# Interface mutations in a minibinder against a Rhodobacterales surface antigen domain-containing protein

The binding site on this Rhodobacterales surface antigen domain-containing protein mixes nonpolar side chains with polar and charged groups, spread over helices, strands and loops. A binder must cover the nonpolar surface while leaving the polar groups either hydrated or paired.

Target sequence: MKKFLSACAIMAVVSGAADAKSLSRILAETGLNSEDFDLMGQYAAGLYDRGTPKVGAVAQWSNNNSGAAGTVTLDAVNGNCVSIRHEATAGGKDKPVLIHTRRCKNADGIWVLQP

Starting binder, a helical design of 83 residues: MTLEEVIEEYKENPEEVLGKLDFTLRDEMFFAFLVVLIRDALESGEKTIEDIEKEGEEVKKENPGKGYKIFKTALALVISELQ

Folding the sequences together gives this model.
């Protein structure tokens, strides 16, 4: 009887493609692409990952390739946690998408996504 | 894991469930946008949970690893809010 364990392991190796086209297709309703999401995450990190997070800190980003732009705001600091508000408008649209995220700094100094 | 199992795990310890996903900054934004889209579709009645699970099958087919886990966890979060 032959073992077929290798096929399952091969599928696990490709799991690093979380930004793969299938998620991008679902998220296409927002009009935002993967590059826009990268900018949103990077600019948000700039508000909490350098020095002491400050309530009211704001950053703006734009993507000349897609025409998208947005604002990230640090809305709250509670202990080792920060709350971030994203406001992003896709190219060719006039209504922004509003997103809230929360991250907390763990004992290892790493910011981890919270509910 | 089944969707029901993820829902139960998330309800009991959402911080642990999210922590295990090892989110990059891009993954976090994917997750956050999925939550908004799923919530809007369910609250408006545009889609049922079954409809969204069918969309998840497309994600699973093309990205059976982390992408599917992110999708499934986003759906579990929204369902947990409804309960």
């Amino acid at each position: 009887m032959k073992k077929f364990l290798s096929a399952c392991a091969i599928m696990a190796v490709v799991s690093g493609a979380a930004d793969a086209k299938s998620l991008s297709r679902i998220l296409a309703e927002t009009g935002l692409n993967s590059e826009d999401f990268d900018l949103m995450g990077q600019y948000a990190a700039g508000l909490y990952d350098r020095g002491t997070p400050k309530v009211g800190a704001v950053a703006q980003w734009s993507n000349n390739n897609s025409g998208a732009a947005g604002t990230v705001t640090l809305d709250a600091v509670n202990g080792n946690c920060v709350s971030i508000r994203h406001e992003a408008t896709a190219g060719g649209k006039d209504k922004p998408v509003l997103i809230h995220t929360r991250r907390c700094k763990n004992a290892d100094g790493i910011w981890v996504l919270q509910p | 894991m089944t969707l029901e199992e993820v829902i139960e795990e998330y309800k009991e310890n959402p911080e642990e469930v999210l922590g295990k996903l090892d989110f990059t900054l891009r993954d976090e934004m994917f997750f956050a946008f999925l939550v908004v889209l799923i919530r809007d579709a369910l609250e408006s009645g545009e889609k049922t949970i079954e409809d969204i699970e069918k969309e998840g099958e497309e994600v699973k087919k093309e990205n059976p690893g982390k992408g599917y886990k992110i999708f499934k966890t986003a759906l579990a979060l929204v369902i947990s809010e409804l309960q």

All structures and binding outcomes here come from computation, not measurement. Each variant is built on and compared with the current lead, initially the starting binder.

## R26K + E55Q

R26K + E55Q is predicted to be neutral and is not retained. In binder helix 3, Arg26 forms a salt bridge with target Asp38, whereas lysine stays against Asp38 but hydrogen-bonds to target Ser34. Binder residue 55 only grazes target Ile26 in either form.

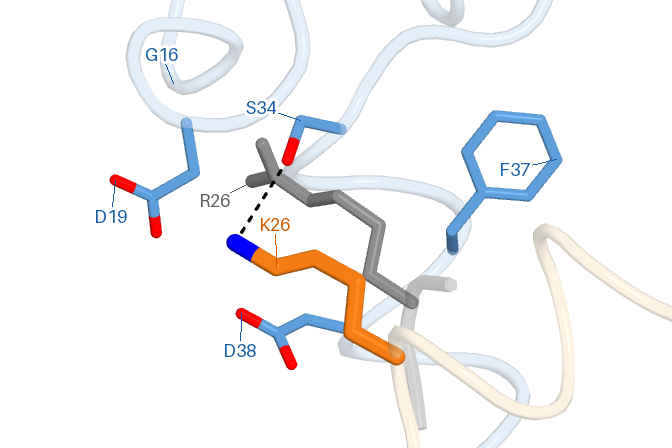
R26K with target Ser34, Phe37 and Asp38; close-ups show the old side chain in gray, the new in orange and target residues in blue. Throughout, dashed lines are the polar contacts of just the one model drawn; a bond that most other predictions lack is treated as absent in the text.

## E28Y + N63Y

E28Y + N63Y gives a much poorer predicted binder. In the current lead, Glu28 pairs with target Arg103 and contacts target Leu113, while loop residue Asn63 is peripheral. The variant cannot be placed reliably, so blaming the lost charge pair remains an inference.

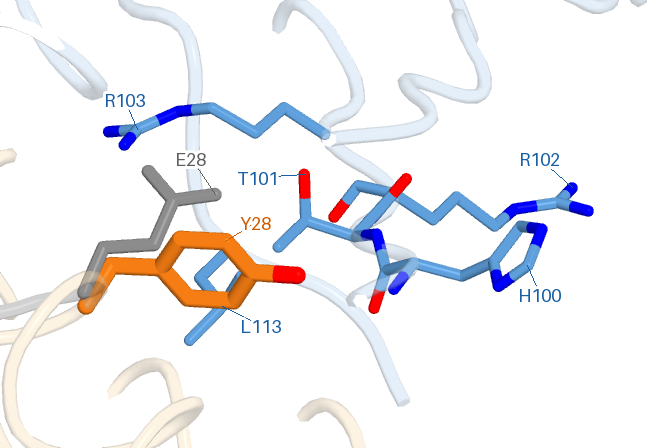
E28Y, overlaid on the earlier pose, with target Thr101, Arg103 and Leu113.

## R26Y + A32K

Predicted affinity is far lower with R26Y + A32K. Tyrosine cannot keep the salt bridge to target Asp38, and lysine adds bulk and charge where binder Ala32 just reaches target Ile99 and Thr101. Either could be responsible, and the variant's binding geometry is uncertain.

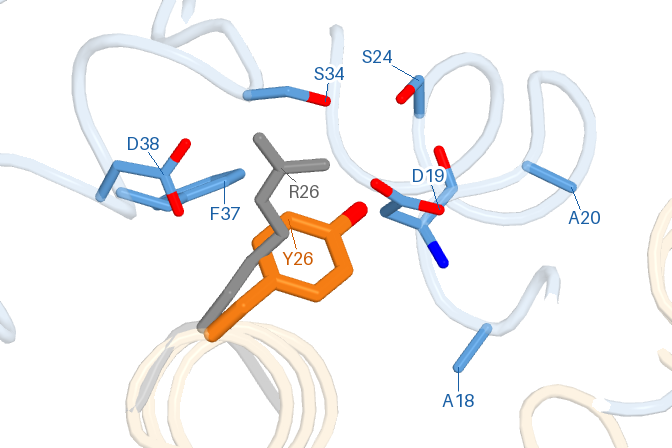
R26Y, overlaid on the earlier pose, with target Ser34, Phe37 and Asp38.

## E28A + F31Y

E28A + F31Y is predicted to destabilize the complex severely. Binder Glu28 and Phe31 both rest on target Leu113 in the current lead. The mutations remove the acidic partner of target Arg103 and add a hydroxyl near nonpolar surface, but no dependable structure shows which matters more.

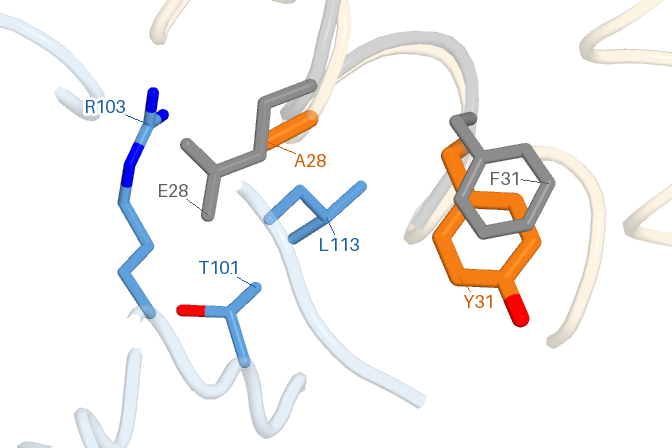
E28A + F31Y, overlaid on the earlier pose, with target Thr101, Arg103 and Leu113.

## F30W + L37N

Predicted binding is reduced by F30W + L37N. Binder residue 30 keeps target Leu27 but loses Phe37, and Asn37 gives up leucine's contacts with target Leu27 and Thr30. The binder shifts, and its Leu34 and Val36 also lose packing. A larger ring combined with a polar replacement probably fits this patch poorly.

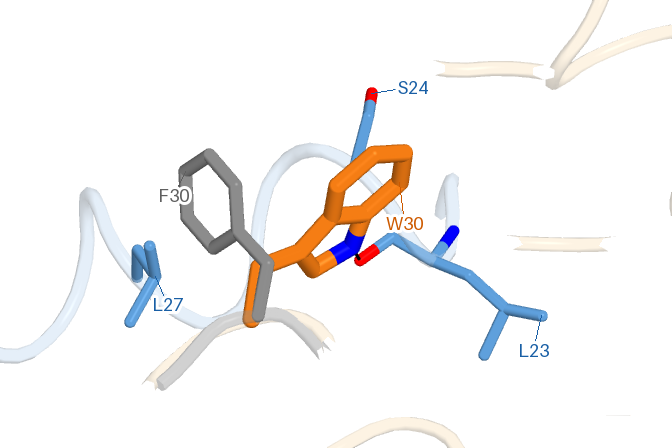
F30W with target Leu23, Ser24 and Leu27, the old binder overlaid on the new pose.

## M29L

M29L alone is predicted to be strongly deleterious. Binder Met29 lies among target Phe37, Met40, Gly41 and His86, and no reliable pose emerges with leucine. Both residues are nonpolar, so the pocket appears to need methionine's longer, flexible, unbranched shape.

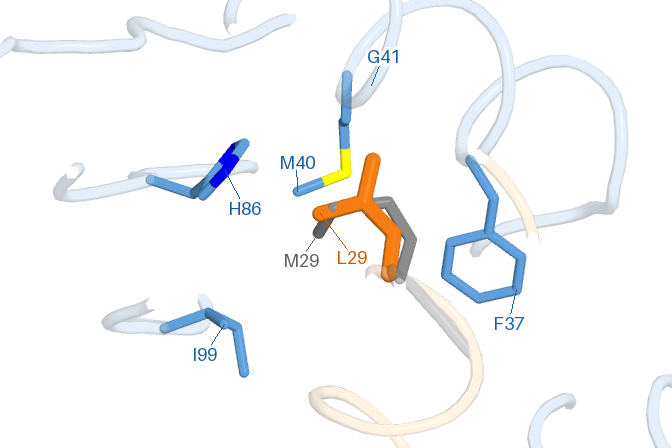
M29L, overlaid on the earlier pose, with target Phe37, Met40, Gly41 and His86.

## E28H + F33M

With E28H + F33M, predicted binding is sharply reduced. The variant lacks both the carboxylate facing target Arg103 and the ring lodged among target Thr30, Leu32, Phe37, Met40, Val97 and Ile99. Its placement is uncertain, and the two effects cannot be separated.

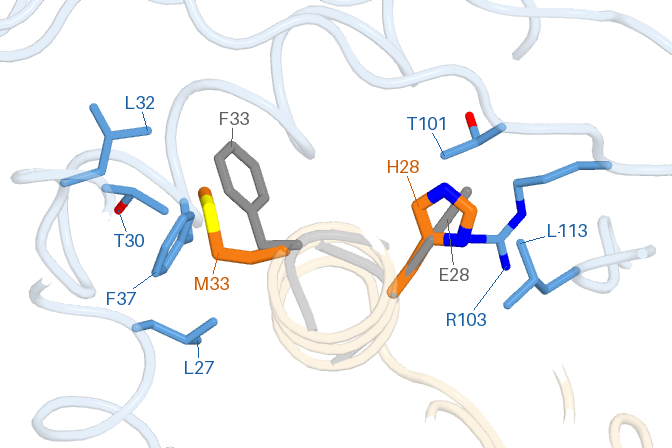
E28H + F33M, overlaid on the earlier pose, with target Thr30, Leu32, Phe37 and Arg103.

## F23D

The F23D variant is a far poorer predicted binder. Phe23, in a binder loop, covers target Leu113. Although the new contacts cannot be assigned, a short, charged aspartate is presumably costly to bury against leucine. The starting binder remains the current lead.

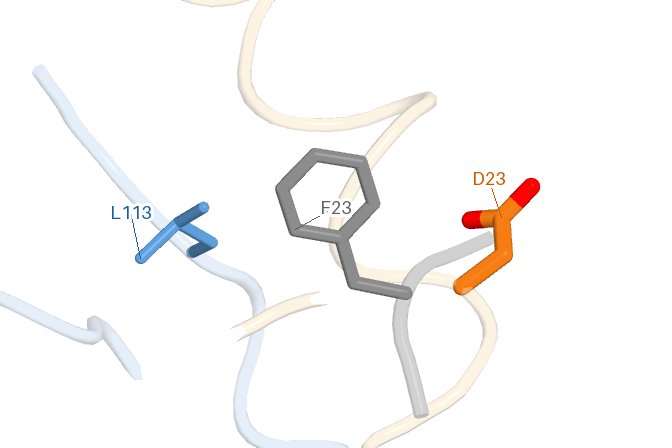
F23D, overlaid on the earlier pose, with target Leu113.

## D27E + N63D

Predicted affinity is higher with D27E + N63D, and this variant becomes the current lead. Binder residue 27 makes no persistent target contact before or after. As the pose shifts, binder residue 63 trades a marginal contact with target Ser22 for one with Lys3. These contacts do not explain the gain.

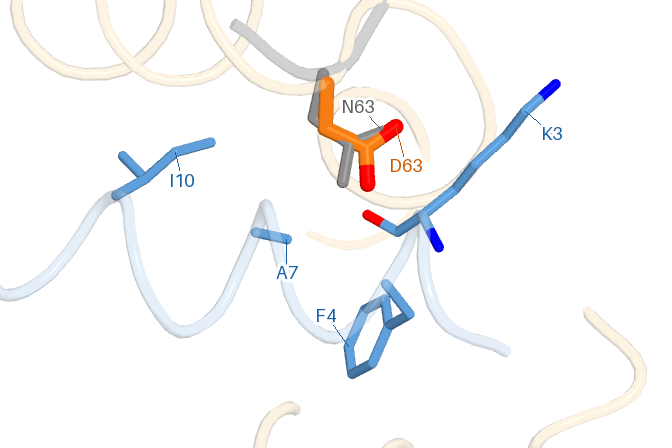
N63D with target Lys3, Phe4, Ala7 and Ile10, the old binder overlaid on the new pose.

## L37I

L37I leaves predicted binding essentially unchanged and is not kept. Binder Leu37 lies against target Ile26 and Leu27, while isoleucine, in a shifted pose, meets target Ile10 and Ile26. One nonpolar contact seems to substitute for another.

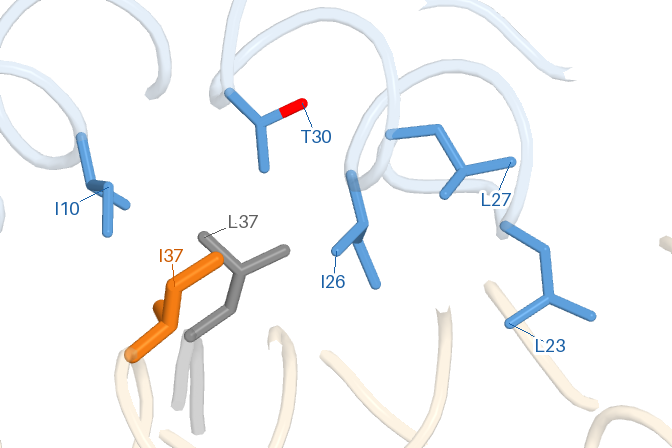
L37I with target Ile10, Ile26 and Leu27.

## G19E

G19E is predicted to be beneficial and joins the current lead. Gly19, in binder helix 2, scarcely reaches target Val112. Glutamate packs against that valine and hydrogen-bonds to target Asn106 as the pose adjusts. These contacts plausibly explain the gain, and glutamate's greater helix propensity may also help.

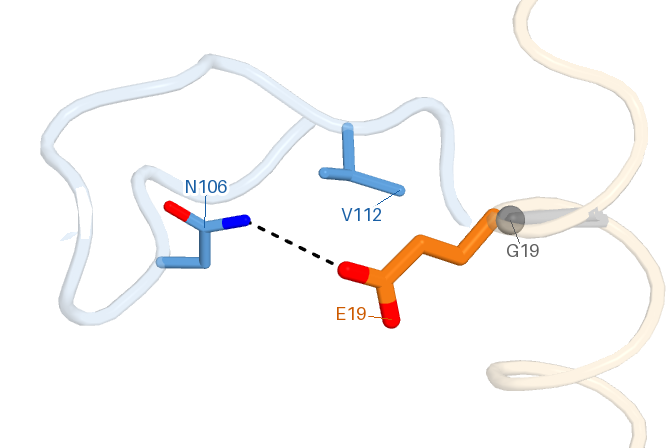
G19E with target Asn106 and Val112, the old binder overlaid on the new pose.

## F30Q + F33Y

F30Q + F33Y is predicted to stabilize the complex greatly, and both mutations are carried forward. Where binder Phe30 contacts target Leu23 and Leu27, glutamine lies against Leu27 and Phe37 and hydrogen-bonds to target Ser24. Binder Tyr33 keeps most of phenylalanine's packing and adds a hydrogen bond to target Thr30.

Elsewhere, binder Met29 replaces Val36 against target Ile99, and binder Ile70 reaches target Leu23. Pairing the target's hydroxyls while covering nonpolar surface may underlie the gain, but neither mutation is tested alone.

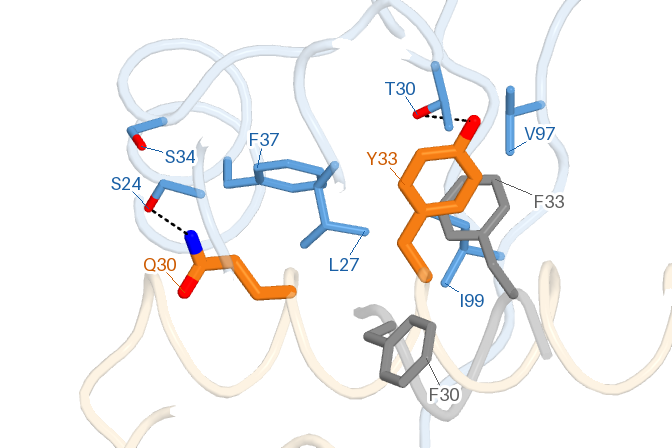
F30Q + F33Y with target Ser24, Leu27, Thr30 and Phe37.

## Q30M

Predicted affinity is about the same with Q30M, so glutamine stays. Methionine loses the hydrogen bond to target Ser24 but extends its packing to target Ala20, Leu23 and Ser24. Binder Tyr33 also gains a hydrogen bond to the backbone of target Thr30. These additions may offset the loss.

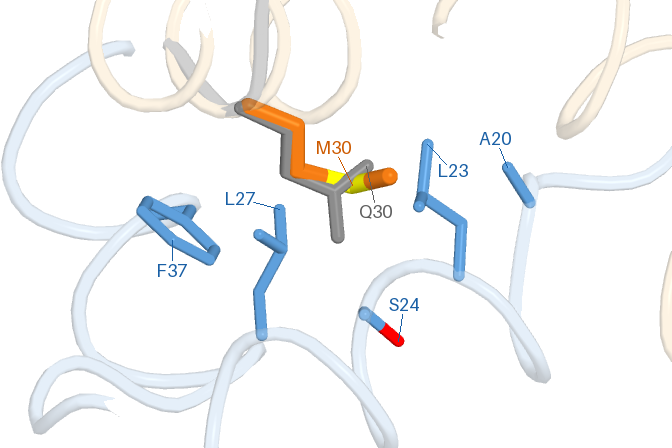
Q30M with target Ala20, Leu23, Ser24, Leu27 and Phe37, the old binder overlaid on the new pose.

## K61E

K61E is predicted to be neutral and is not adopted. In binder helix 4, lysine only brushes target Ala20, whereas glutamate contacts it more fully. Charge seems to matter little at this edge of the interface.

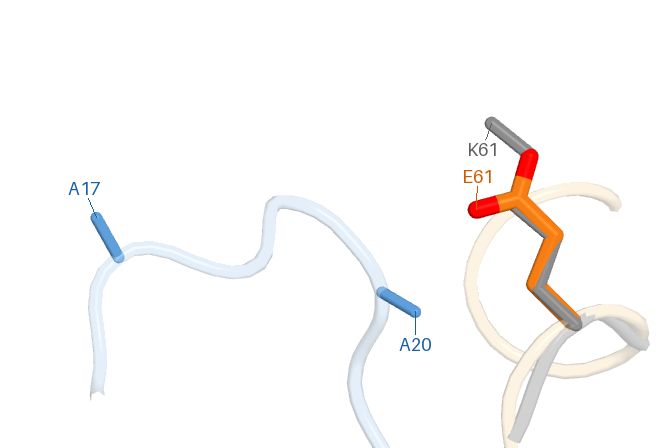
K61E with target Ala17 and Ala20.

## V59L

V59L yields a comparable predicted binder, and the current lead stands. Binder Val59 contacts target Ile26, and leucine additionally reaches target Ser22 and Leu23. Binder Glu62 also gains a salt bridge with target Arg25, yet the extra contacts bring no clear advantage.

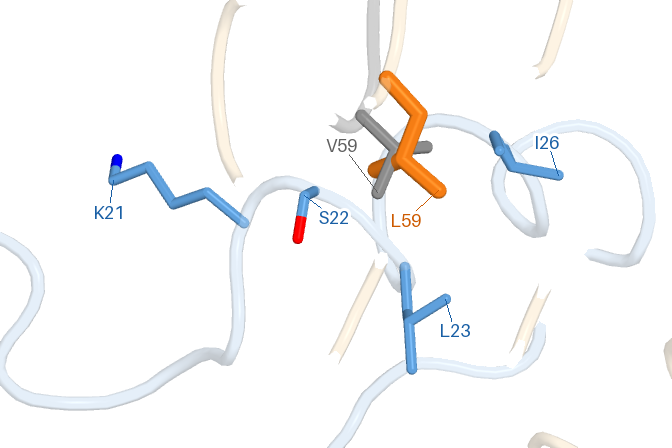
V59L with target Ser22, Leu23 and Ile26.

## R26S

R26S is predicted to destabilize the complex. Serine touches target Phe37 and Asp38 but cannot replace arginine's salt bridge, and binder Gln30 loses its hydrogen bond to target Ser24. Given the earlier tolerance of lysine, a long, positive side chain appears to suit this position.

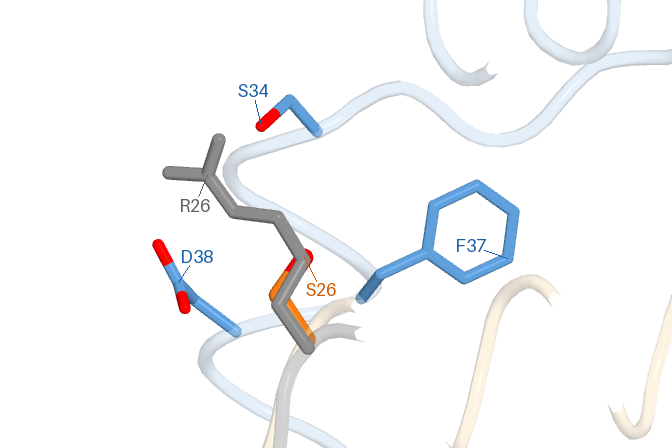
R26S with target Ser34, Phe37 and Asp38.

## E15N + Q30Y

Predicted affinity is lower with E15N + Q30Y. Binder Tyr30 adds contact with target Leu23 but loses the hydrogen bond to Ser24, and binder Val59 parts from target Ile26. Binder Asn15 meets target Gln114 more fully than glutamate does. A poor fit for rings at position 30 would agree with the phenylalanine and tryptophan variants, although E15N may contribute.

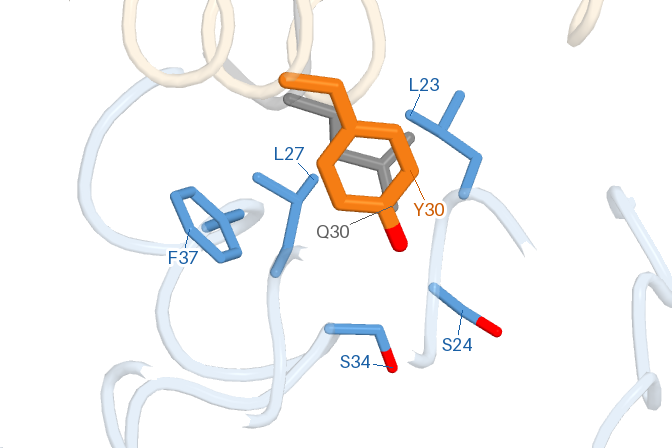
Q30Y with target Leu23, Ser24, Leu27 and Phe37.

## R26K + Y33F

R26K + Y33F leaves predicted binding about level and is not retained. Lysine again exchanges the salt bridge to target Asp38 for a hydrogen bond to Ser34. Binder Phe33 loses the hydrogen bond to target Thr30 but regains target Met40. The tyrosine hydroxyl thus seems dispensable here, which suggests, without proving, that F30Q supplies much of the earlier gain.

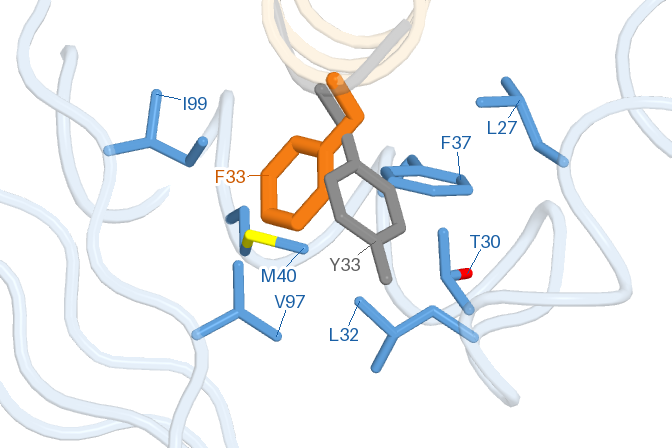
Y33F with target Thr30, Leu32, Phe37, Met40, Val97 and Ile99.

## R26K + K60R

R26K + K60R is predicted to be neutral, leaving the current lead in place. Binder Lys26 hydrogen-bonds to target Ser34 and lies against Phe37 and Asp38, perhaps compensating for the lost salt bridge. Neither lysine nor arginine at binder position 60 engages the target consistently.

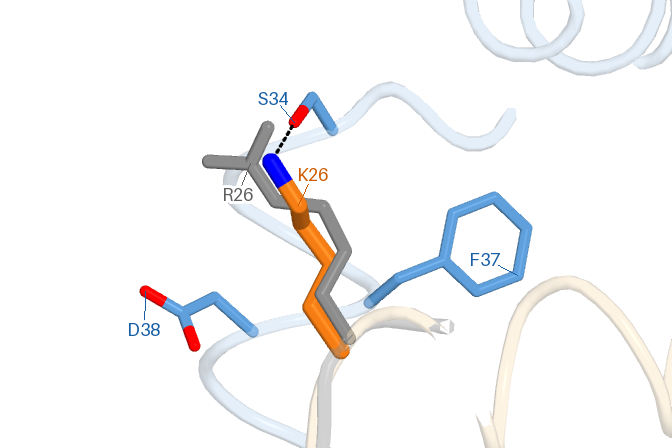
R26K with target Ser34, Phe37 and Asp38.

## G19E + D27E + F30Q + F33Y + N63D

The best design overall combines these mutations. It is a far better predicted binder than the starting design, and its interface is modelled with confidence.

Final sequence: MTLEEVIEEYKENPEEVLEKLDFTLREEMQFAYLVVLIRDALESGEKTIEDIEKEGEEVKKEDPGKGYKIFKTALALVISELQ

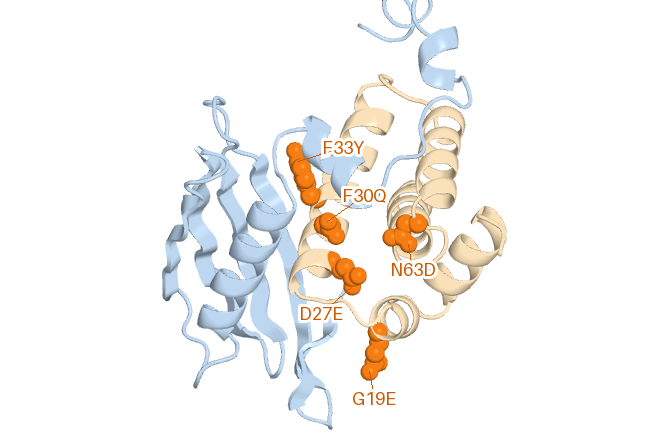
The final complex, with the target in pale blue, the binder in pale orange and side chains that differ from the start as orange spheres.

The predictions favor an interface built around binder helix 3. Its core is methionine at position 29, in the pocket lined by target Phe37, Met40 and His86, and tyrosine or phenylalanine at position 33, against target Leu32, Val97 and Ile99. Binder position 30 does best with a flexible, unbranched glutamine or methionine. Complementary charges flank this core: arginine or lysine at binder position 26 near target Asp38, and glutamate at 28 opposite target Arg103, although the evidence for Glu28 comes only from paired mutations.

Around that core, the predictions favor binder Phe23 against target Leu113, glutamate at binder position 19 reaching target Asn106, and leucine or isoleucine at binder position 37. D27E + N63D is also favored, for no evident structural reason, while the mutations tested in helix 4 make little difference.

The changes to avoid in the binder are leucine at 29, aspartate at 23 and serine at 26, each predicted to be deleterious on its own. Less directly, the predictions argue against removing the acid at 28 or placing an aromatic ring at 30.